# Fitting a nanobody to xanthine phosphoribosyltransferase

A tyrosine on one strand of Sarcina xanthine phosphoribosyltransferase offers a broad aromatic ring to a binder, with acidic and basic side chains elsewhere in the site. This tutorial follows changes to a nanobody facing that surface. Every structure is modelled, and every outcome is a prediction drawn from those models, never a measurement.

Target sequence: MEKLKETIRNKGTITEDNILHVDSFINYQMDVKLFNEIGKEFKERFKNEKIDKILTVESAGIGISAITSQYFDCVPVVFGKKMDRVSRDALGIYKSEVYSFTKNTLYNVVVKDNLIKKGEKILIIDDFLANASGAFALMDIVKQAGAEVVGVGIVIEKAFQKGRENLENKGIRVESLVSIEKIENGKVYFAK

Starting nanobody: QVQLVESGGGLVQAGGSLRLSCAASGYTENIKLMGWFRQAPGKEREGVAAMLIRFGLELYADSVKGRFTISRDKGKNTVYLQMDSLKPEDTATYYCAAITTIQYFGYKTHWGQGTQVTVSS

Predicted structure:
């Protein structure tokens, strides 16, 4: 997706540790015009799939998924909440754990169990793919519900991480709108 | 309680390799994650590589860019960190960690004593 590459080049920021931040157009501020182009691109990639529901996680995935849903006949969007403390025996929820390198700890992703139904065909959408810890948590929740993962749609893939390999080794279709081959000396280099 | 013992640190030239090991003992059935963290002098402790036990999912910090490989020996409750193409900026004390559930909710991190890795230029 060339428009997304251009936006990353012009508005993306790179930390001293070569980490890409997309605060001004995806994570903190949402460029709604860009999100419509993202949604159209996900529709083109998944146009031959029946999608009953979109599943994502807070925060950035919510806006992306809500706009994307308009291109999938306005199917419902469900998002997981991030929770540090959840009872082991809590009722009425599905949960799975995610590791955070930023916080150096585990947290839970939680979805109410009445919002995903057995046999539903679920498209998972998220802003970044690095190691796939978040995607695995959402896939686990879909499995707990007895639903089916149609695929994983990613806005920005870190191709130098193993997230794609981890997902594809589980037989999961991965569609990334932009793939970053490397980040060096404050610059982003796109794959392909 | 979980007890962790690291080994395998040392001095190595840039471009070289080291293999760290960490053996977990004690009450190990509640371990959700085992991994490696590092701390250079004057810096915060940072995660390097980890394994989510339930999924067998290997997780890496961006800074190690496929140079490091985590693996686990289930039979011995041991995790390994293979460190290749080492750089002077990898110099740090490396800590093994295990994250367990607290009895009803939340998580607790258990730390090893640390092993020094020094990479000379």

Residues are numbered sequentially along each chain, without an antibody scheme. Each trial changes the working design, meaning the best so far, and is compared with it.

## 1. Binder positions 59, 104 and 107

Does the L59N, Y104V, Y107F variant gain or lose affinity? It is predicted to lose affinity.

In CDR2, Asn59 keeps the leucine's neighbours and adds a hydrogen bond to target Asn131. In CDR3, Val104 retains the backbone bond to target Arg88, but Phe107, lacking a hydroxyl, loses the hydrogen bond to target Asn108. That loss, or placing a polar amide against the target's Tyr99 and Phe101, may outweigh the new bond.

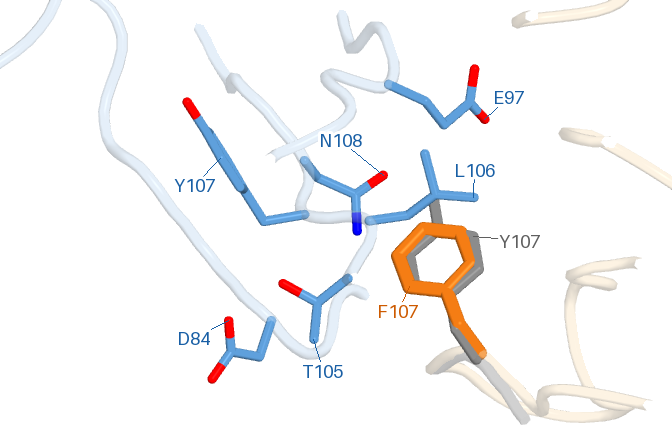
Y107F near target Leu106 and Asn108, with the old side chain gray, the new one orange and target residues blue. Throughout, dashed lines are the polar contacts of just the one model drawn; the discussion ignores those that don't recur across predictions.

## 2. Binder positions 55 and 105

Do F55Y and F105I make the binder less effective? Yes, less effective, the model predicts.

Tyr55 stays against target Phe136 and adds a hydrogen bond to target Asp140. Ile105, however, trades the phenylalanine's packing along the target's Arg85–Ser87 loop for a backbone bond to Arg85. New hydrogen bonds may not repay lost packing.

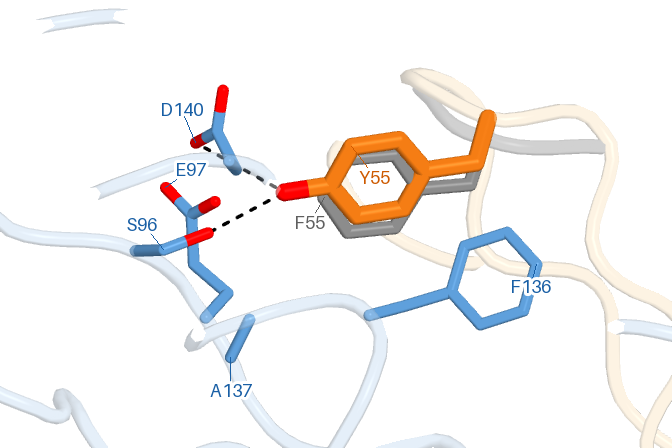
F55Y near target Phe136 and Asp140.

## 3. Binder positions 32, 57 and 105

Do K32R, L57F and F105D leave affinity intact? No, predicted affinity drops sharply.

In CDR1, Arg32 reaches target Glu97 for a salt bridge, and in CDR2, Phe57 touches more of the target around Ser133. Asp105 pairs with target Arg85 but gives up the ring's packing. Burying charges costs water contacts, so salt bridges need not pay off, though no single change can be blamed here.

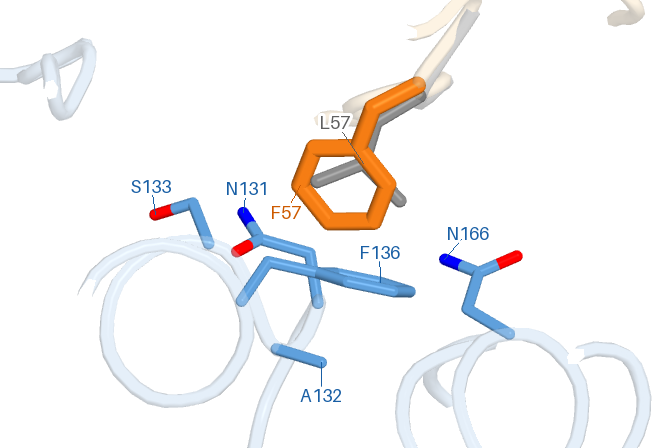
L57F near target Ser133, Phe136 and Asn166.

## 4. Binder positions 54, 57 and 104

Would the R54T, L57V, Y104W variant outcompete the working design? No, it is predicted to lose by a wide margin.

The model cannot place this variant reliably, so its contacts are unknown. Threonine cannot reproduce Arg54's salt bridges to target Glu97 and Asp140, and valine has less reach than Leu57 toward target Phe136. Either could matter, as could the bulkier Trp104.

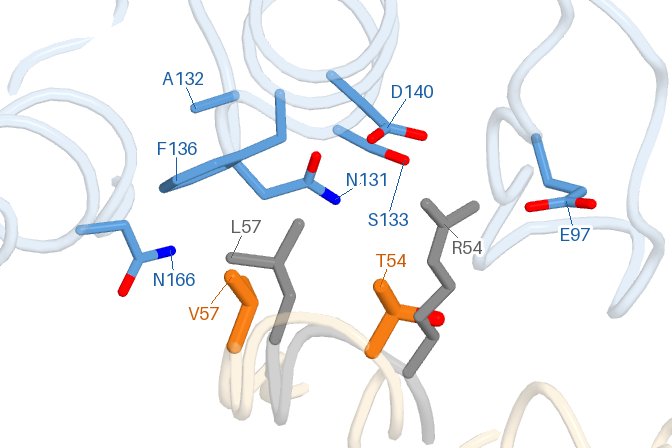
L57V and R54T, with target Glu97, Phe136 and Asp140.

## 5. Binder positions 52 and 99

Is affinity gained or lost with L52R and I99R? The prediction is a large loss.

Again, no dependable binding arrangement emerges. In the working design, Leu52 only grazes the target, while Ile99 rests on target Thr105 and Leu106. Long, charged arginines plausibly fit poorly where these hydrophobic side chains sit.

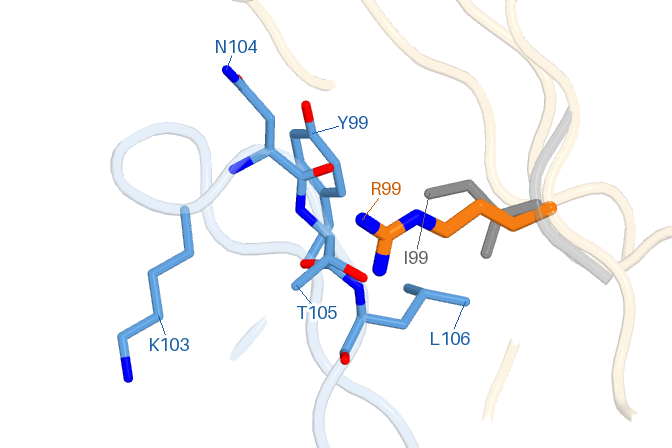
I99R near target Thr105 and Leu106, with the variant laid onto the earlier design's pose.

## 6. Binder positions 105 and 107

Do F105L and Y107R weaken the binder? Yes, predicted binding is weaker.

Leu105 merely brushes target Arg85, where phenylalanine covers the loop. Arg107 hydrogen-bonds to the backbone of target Leu106 but loses the target's Tyr107 and Asn108. Both flat rings seem to provide coverage that these replacements lack.

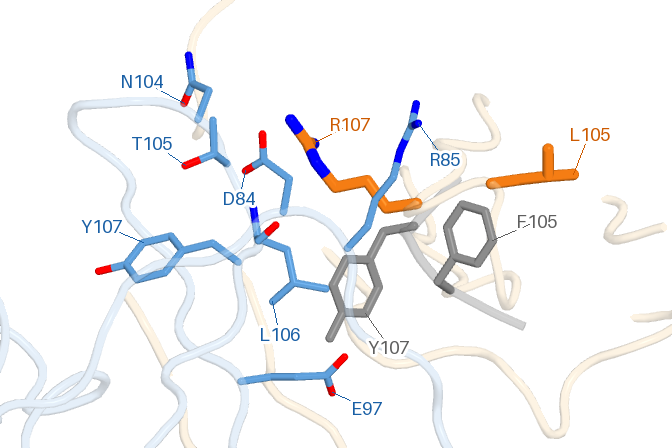
Y107R and F105L, with target Arg85, Leu106 and Tyr107.

## 7. Binder positions 99 and 107

Does affinity survive I99D and Y107L? No, it falls steeply in the model.

Both new side chains contact only target Leu106. Asp99 loses target Thr105, and Leu107 loses target Tyr107 and the hydrogen bond to Asn108. A carboxylate beside a leucine, with no charged partner, is probably costly too.

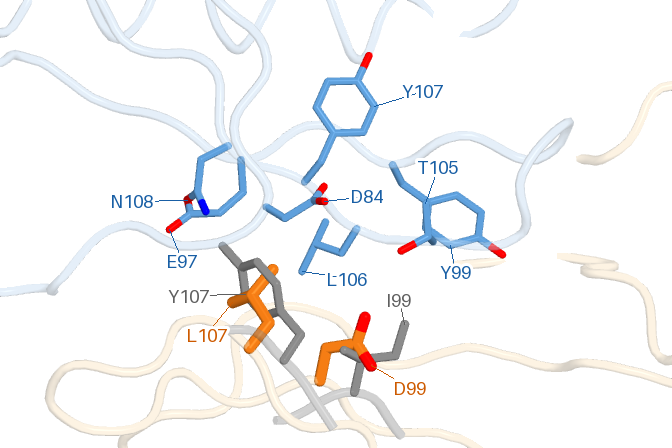
Y107L and I99D, with target Thr105, Leu106 and Asn108.

## 8. Binder positions 32, 33 and 52

Would the K32R, L33V, L52I variant outcompete the working design? Yes, it is predicted to, and all three changes are carried forward.

Arg32 turns lysine's glancing contact into a salt bridge with target Glu97 and packing on Leu106. Val33 keeps the target's Tyr99 and Leu106, while Ile52 and the unchanged Ala50 now meet Tyr99. Binder Arg54 loses its own bridge to Glu97. A snugger hydrophobic fit around the tyrosine may help, though the credit is shared. K32R also appears in trial 3, a reminder that a losing combination says little about each member.

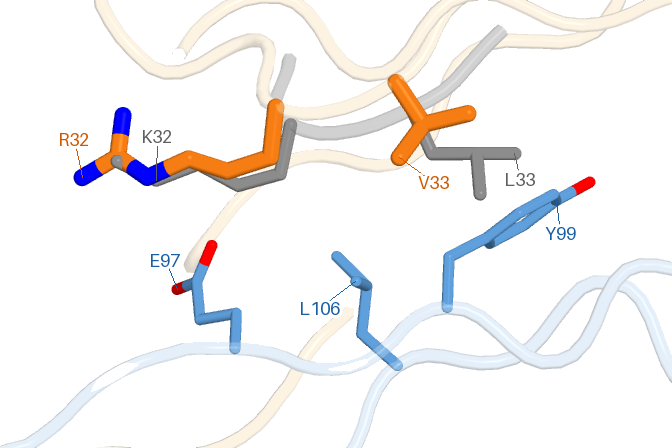
L33V and K32R, with target Glu97, Tyr99 and Leu106.

## 9. Binder positions 105 and 107

Does the F105Y, Y107T variant gain or lose affinity against this new working design? It is expected to lose affinity.

Tyr105 hardly reaches target Arg85, so an aromatic ring alone does not ensure packing. Thr107 loses the tyrosine's hydrogen bonds, which now involve both target Glu97 and Asn108. Backbone bonds from binder Ile102 and Tyr104 to target Arg88 also vanish, suggesting that CDR3 shifts.

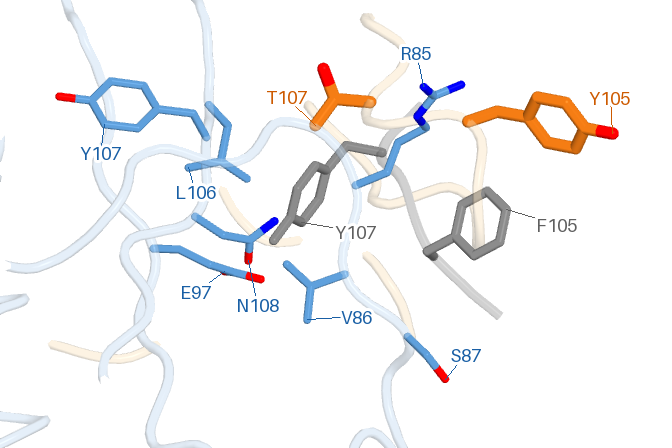
Y107T and F105Y, with target Arg85, Glu97 and Asn108.

## 10. Binder positions 99 and 107

Do I99S and Y107V render the binder less effective? Yes, far less effective, by prediction.

Binder Ile99 lies against the target's Tyr99, Asn104, Thr105 and Leu106, whereas serine only skims the first two. Val107 keeps target Leu106 but cannot hydrogen-bond through its side chain, and the same backbone bonds to target Arg88 disappear. Shrinking both residues probably leaves the interface underfilled.

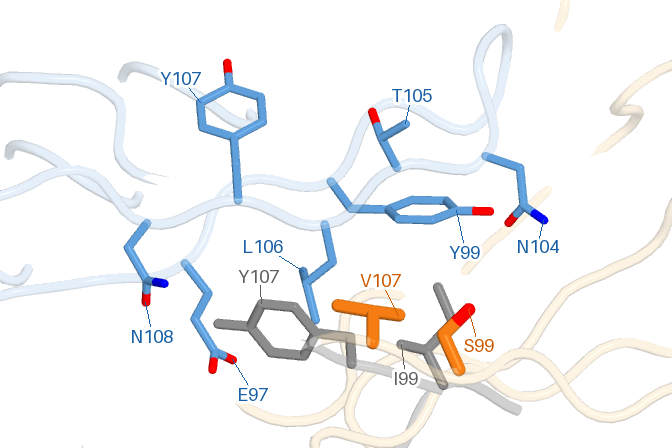
Y107V and I99S, with target Glu97, Tyr99 and Leu106.

## 11. Binder positions 32 and 109

Do R32S and T109S leave affinity intact? No, computed affinity drops.

Ser32 loses the salt bridge to target Glu97 and scarcely meets Leu106. Ser109, at the fringe of the CDR3 contact, gains a hydrogen bond to the backbone of target Asn104. The missing arginine is the likelier cause, although it is not tested alone.

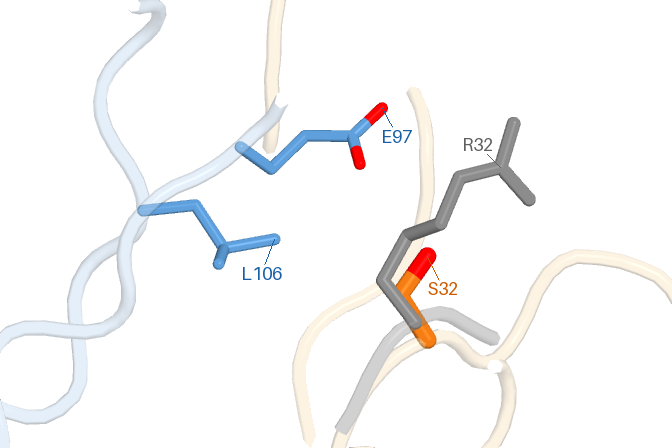
R32S near target Glu97 and Leu106.

## 12. Binder positions 33, 54 and 103

Could the V33S, R54N, Q103E variant outcompete the working design? No, it is predicted to fall far behind.

Ser33 keeps target Tyr99 but loses Leu106, and neutral Asn54 forfeits the salt bridge to target Asp140. Glu103 remains at the margin of target Arg88, forming no compensating bridge. Lost packing and lost charge pairing may both contribute.

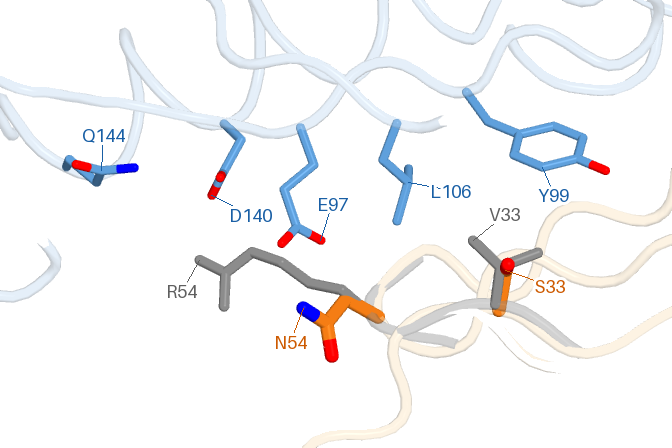
V33S and R54N, with target Tyr99, Leu106 and Asp140.

## 13. Binder positions 33 and 109

Do V33Y and T109S raise or lower affinity? They lower predicted affinity greatly.

Tyr33 touches and hydrogen-bonds to target Tyr99 but loses Leu106, while Ser109, like the threonine, only grazes target Asn104. Valine contacts both Tyr99 and Leu106, and a large ring may not fit the same space.

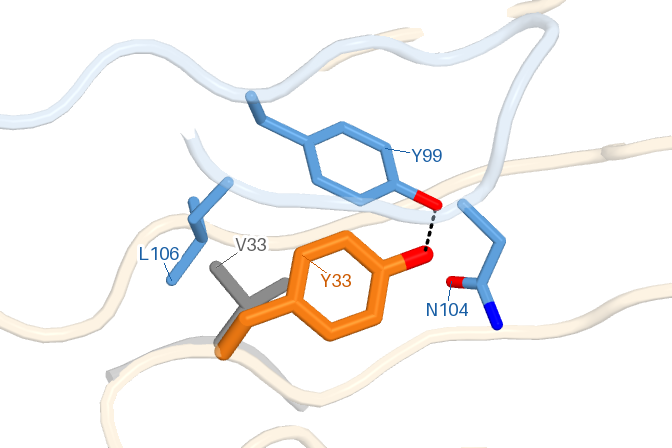
V33Y near target Tyr99 and Leu106.

## 14. Binder positions 54 and 58

Do R54K and E58T make the binder less effective? No, the model finds it more effective, and both changes join the working design.

Lys54 preserves the salt bridge to target Asp140. Position 58 stays peripheral, with glutamate brushing target Lys162 and Asn166 and threonine only Asn166. Binder Ile99 and Phe105 even shed some packing, so the contacts do not explain the gain.

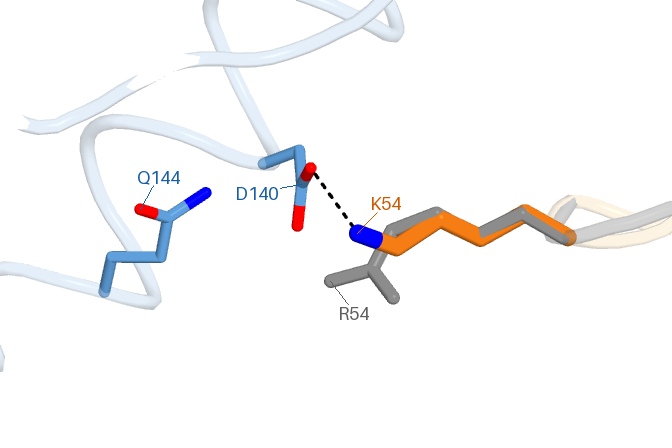
R54K near target Asp140 and Gln144.

## 15. Binder positions 33, 57 and 109

Is affinity preserved with V33T, L57F and T109R? No, the predicted drop is large.

Thr33 keeps valine's contacts but brings a hydroxyl to a hydrophobic patch. Phe57 retains target Phe136 while losing Ser133 and Asn166, and Arg109 gains a bond to the backbone of target Lys103. Phe57 gains contacts in trial 3 and loses them here, yet both variants fare poorly, hinting that leucine fits better.

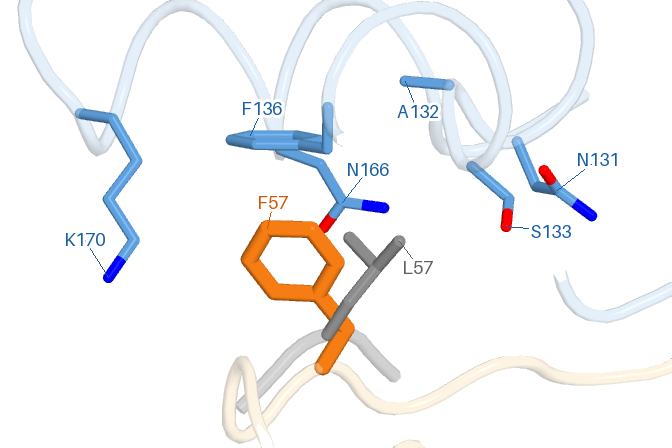
L57F near target Ser133, Phe136 and Asn166.

## What the target wants

The best design comes from trial 14. It carries K32R, L33V, L52I, R54K and E58T, has a confidently modelled interface, and is predicted to bind far better than the start.

Final nanobody: QVQLVESGGGLVQAGGSLRLSCAASGYTENIRVMGWFRQAPGKEREGVAAMIIKFGLTLYADSVKGRFTISRDKGKNTVYLQMDSLKPEDTATYYCAAITTIQYFGYKTHWGQGTQVTVSS

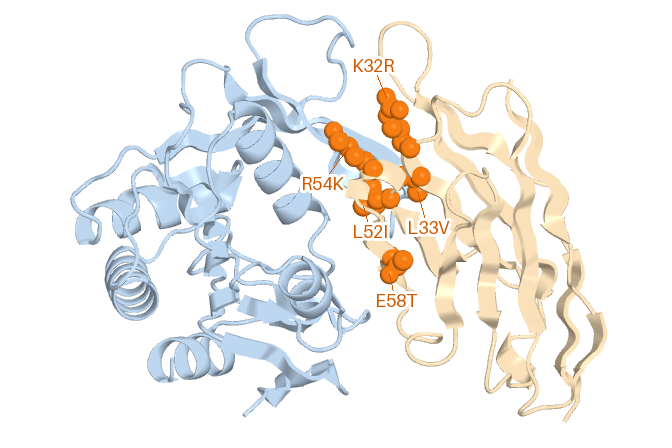
The final complex, with the target pale blue, the binder pale orange and side chains that differ from the start as orange spheres.

Because changes come in groups, each preference is an inference. The predictions favor covering the target's Tyr99, Phe101 and Leu106 with modestly sized hydrophobic side chains, supplied by binder Val33, Ala50, Ile52, Leu59 and Ile99. They favor positive partners for the target's acids: Arg32 for Glu97 and Lys54 for Asp140. Binder Phe55 and Leu57 cover target Phe136.

In CDR3, they favor phenylalanine at 105 against target Arg85, tyrosine at 107 bonding to target Glu97 and Asn108, and a backbone positioned to hydrogen-bond with target Arg88.

The predictions argue against polar or bulky replacements at binder position 33, small polar or charged ones at 99, neutral ones at 32 and 54, and giving up snug packing for an extra hydrogen bond or salt bridge.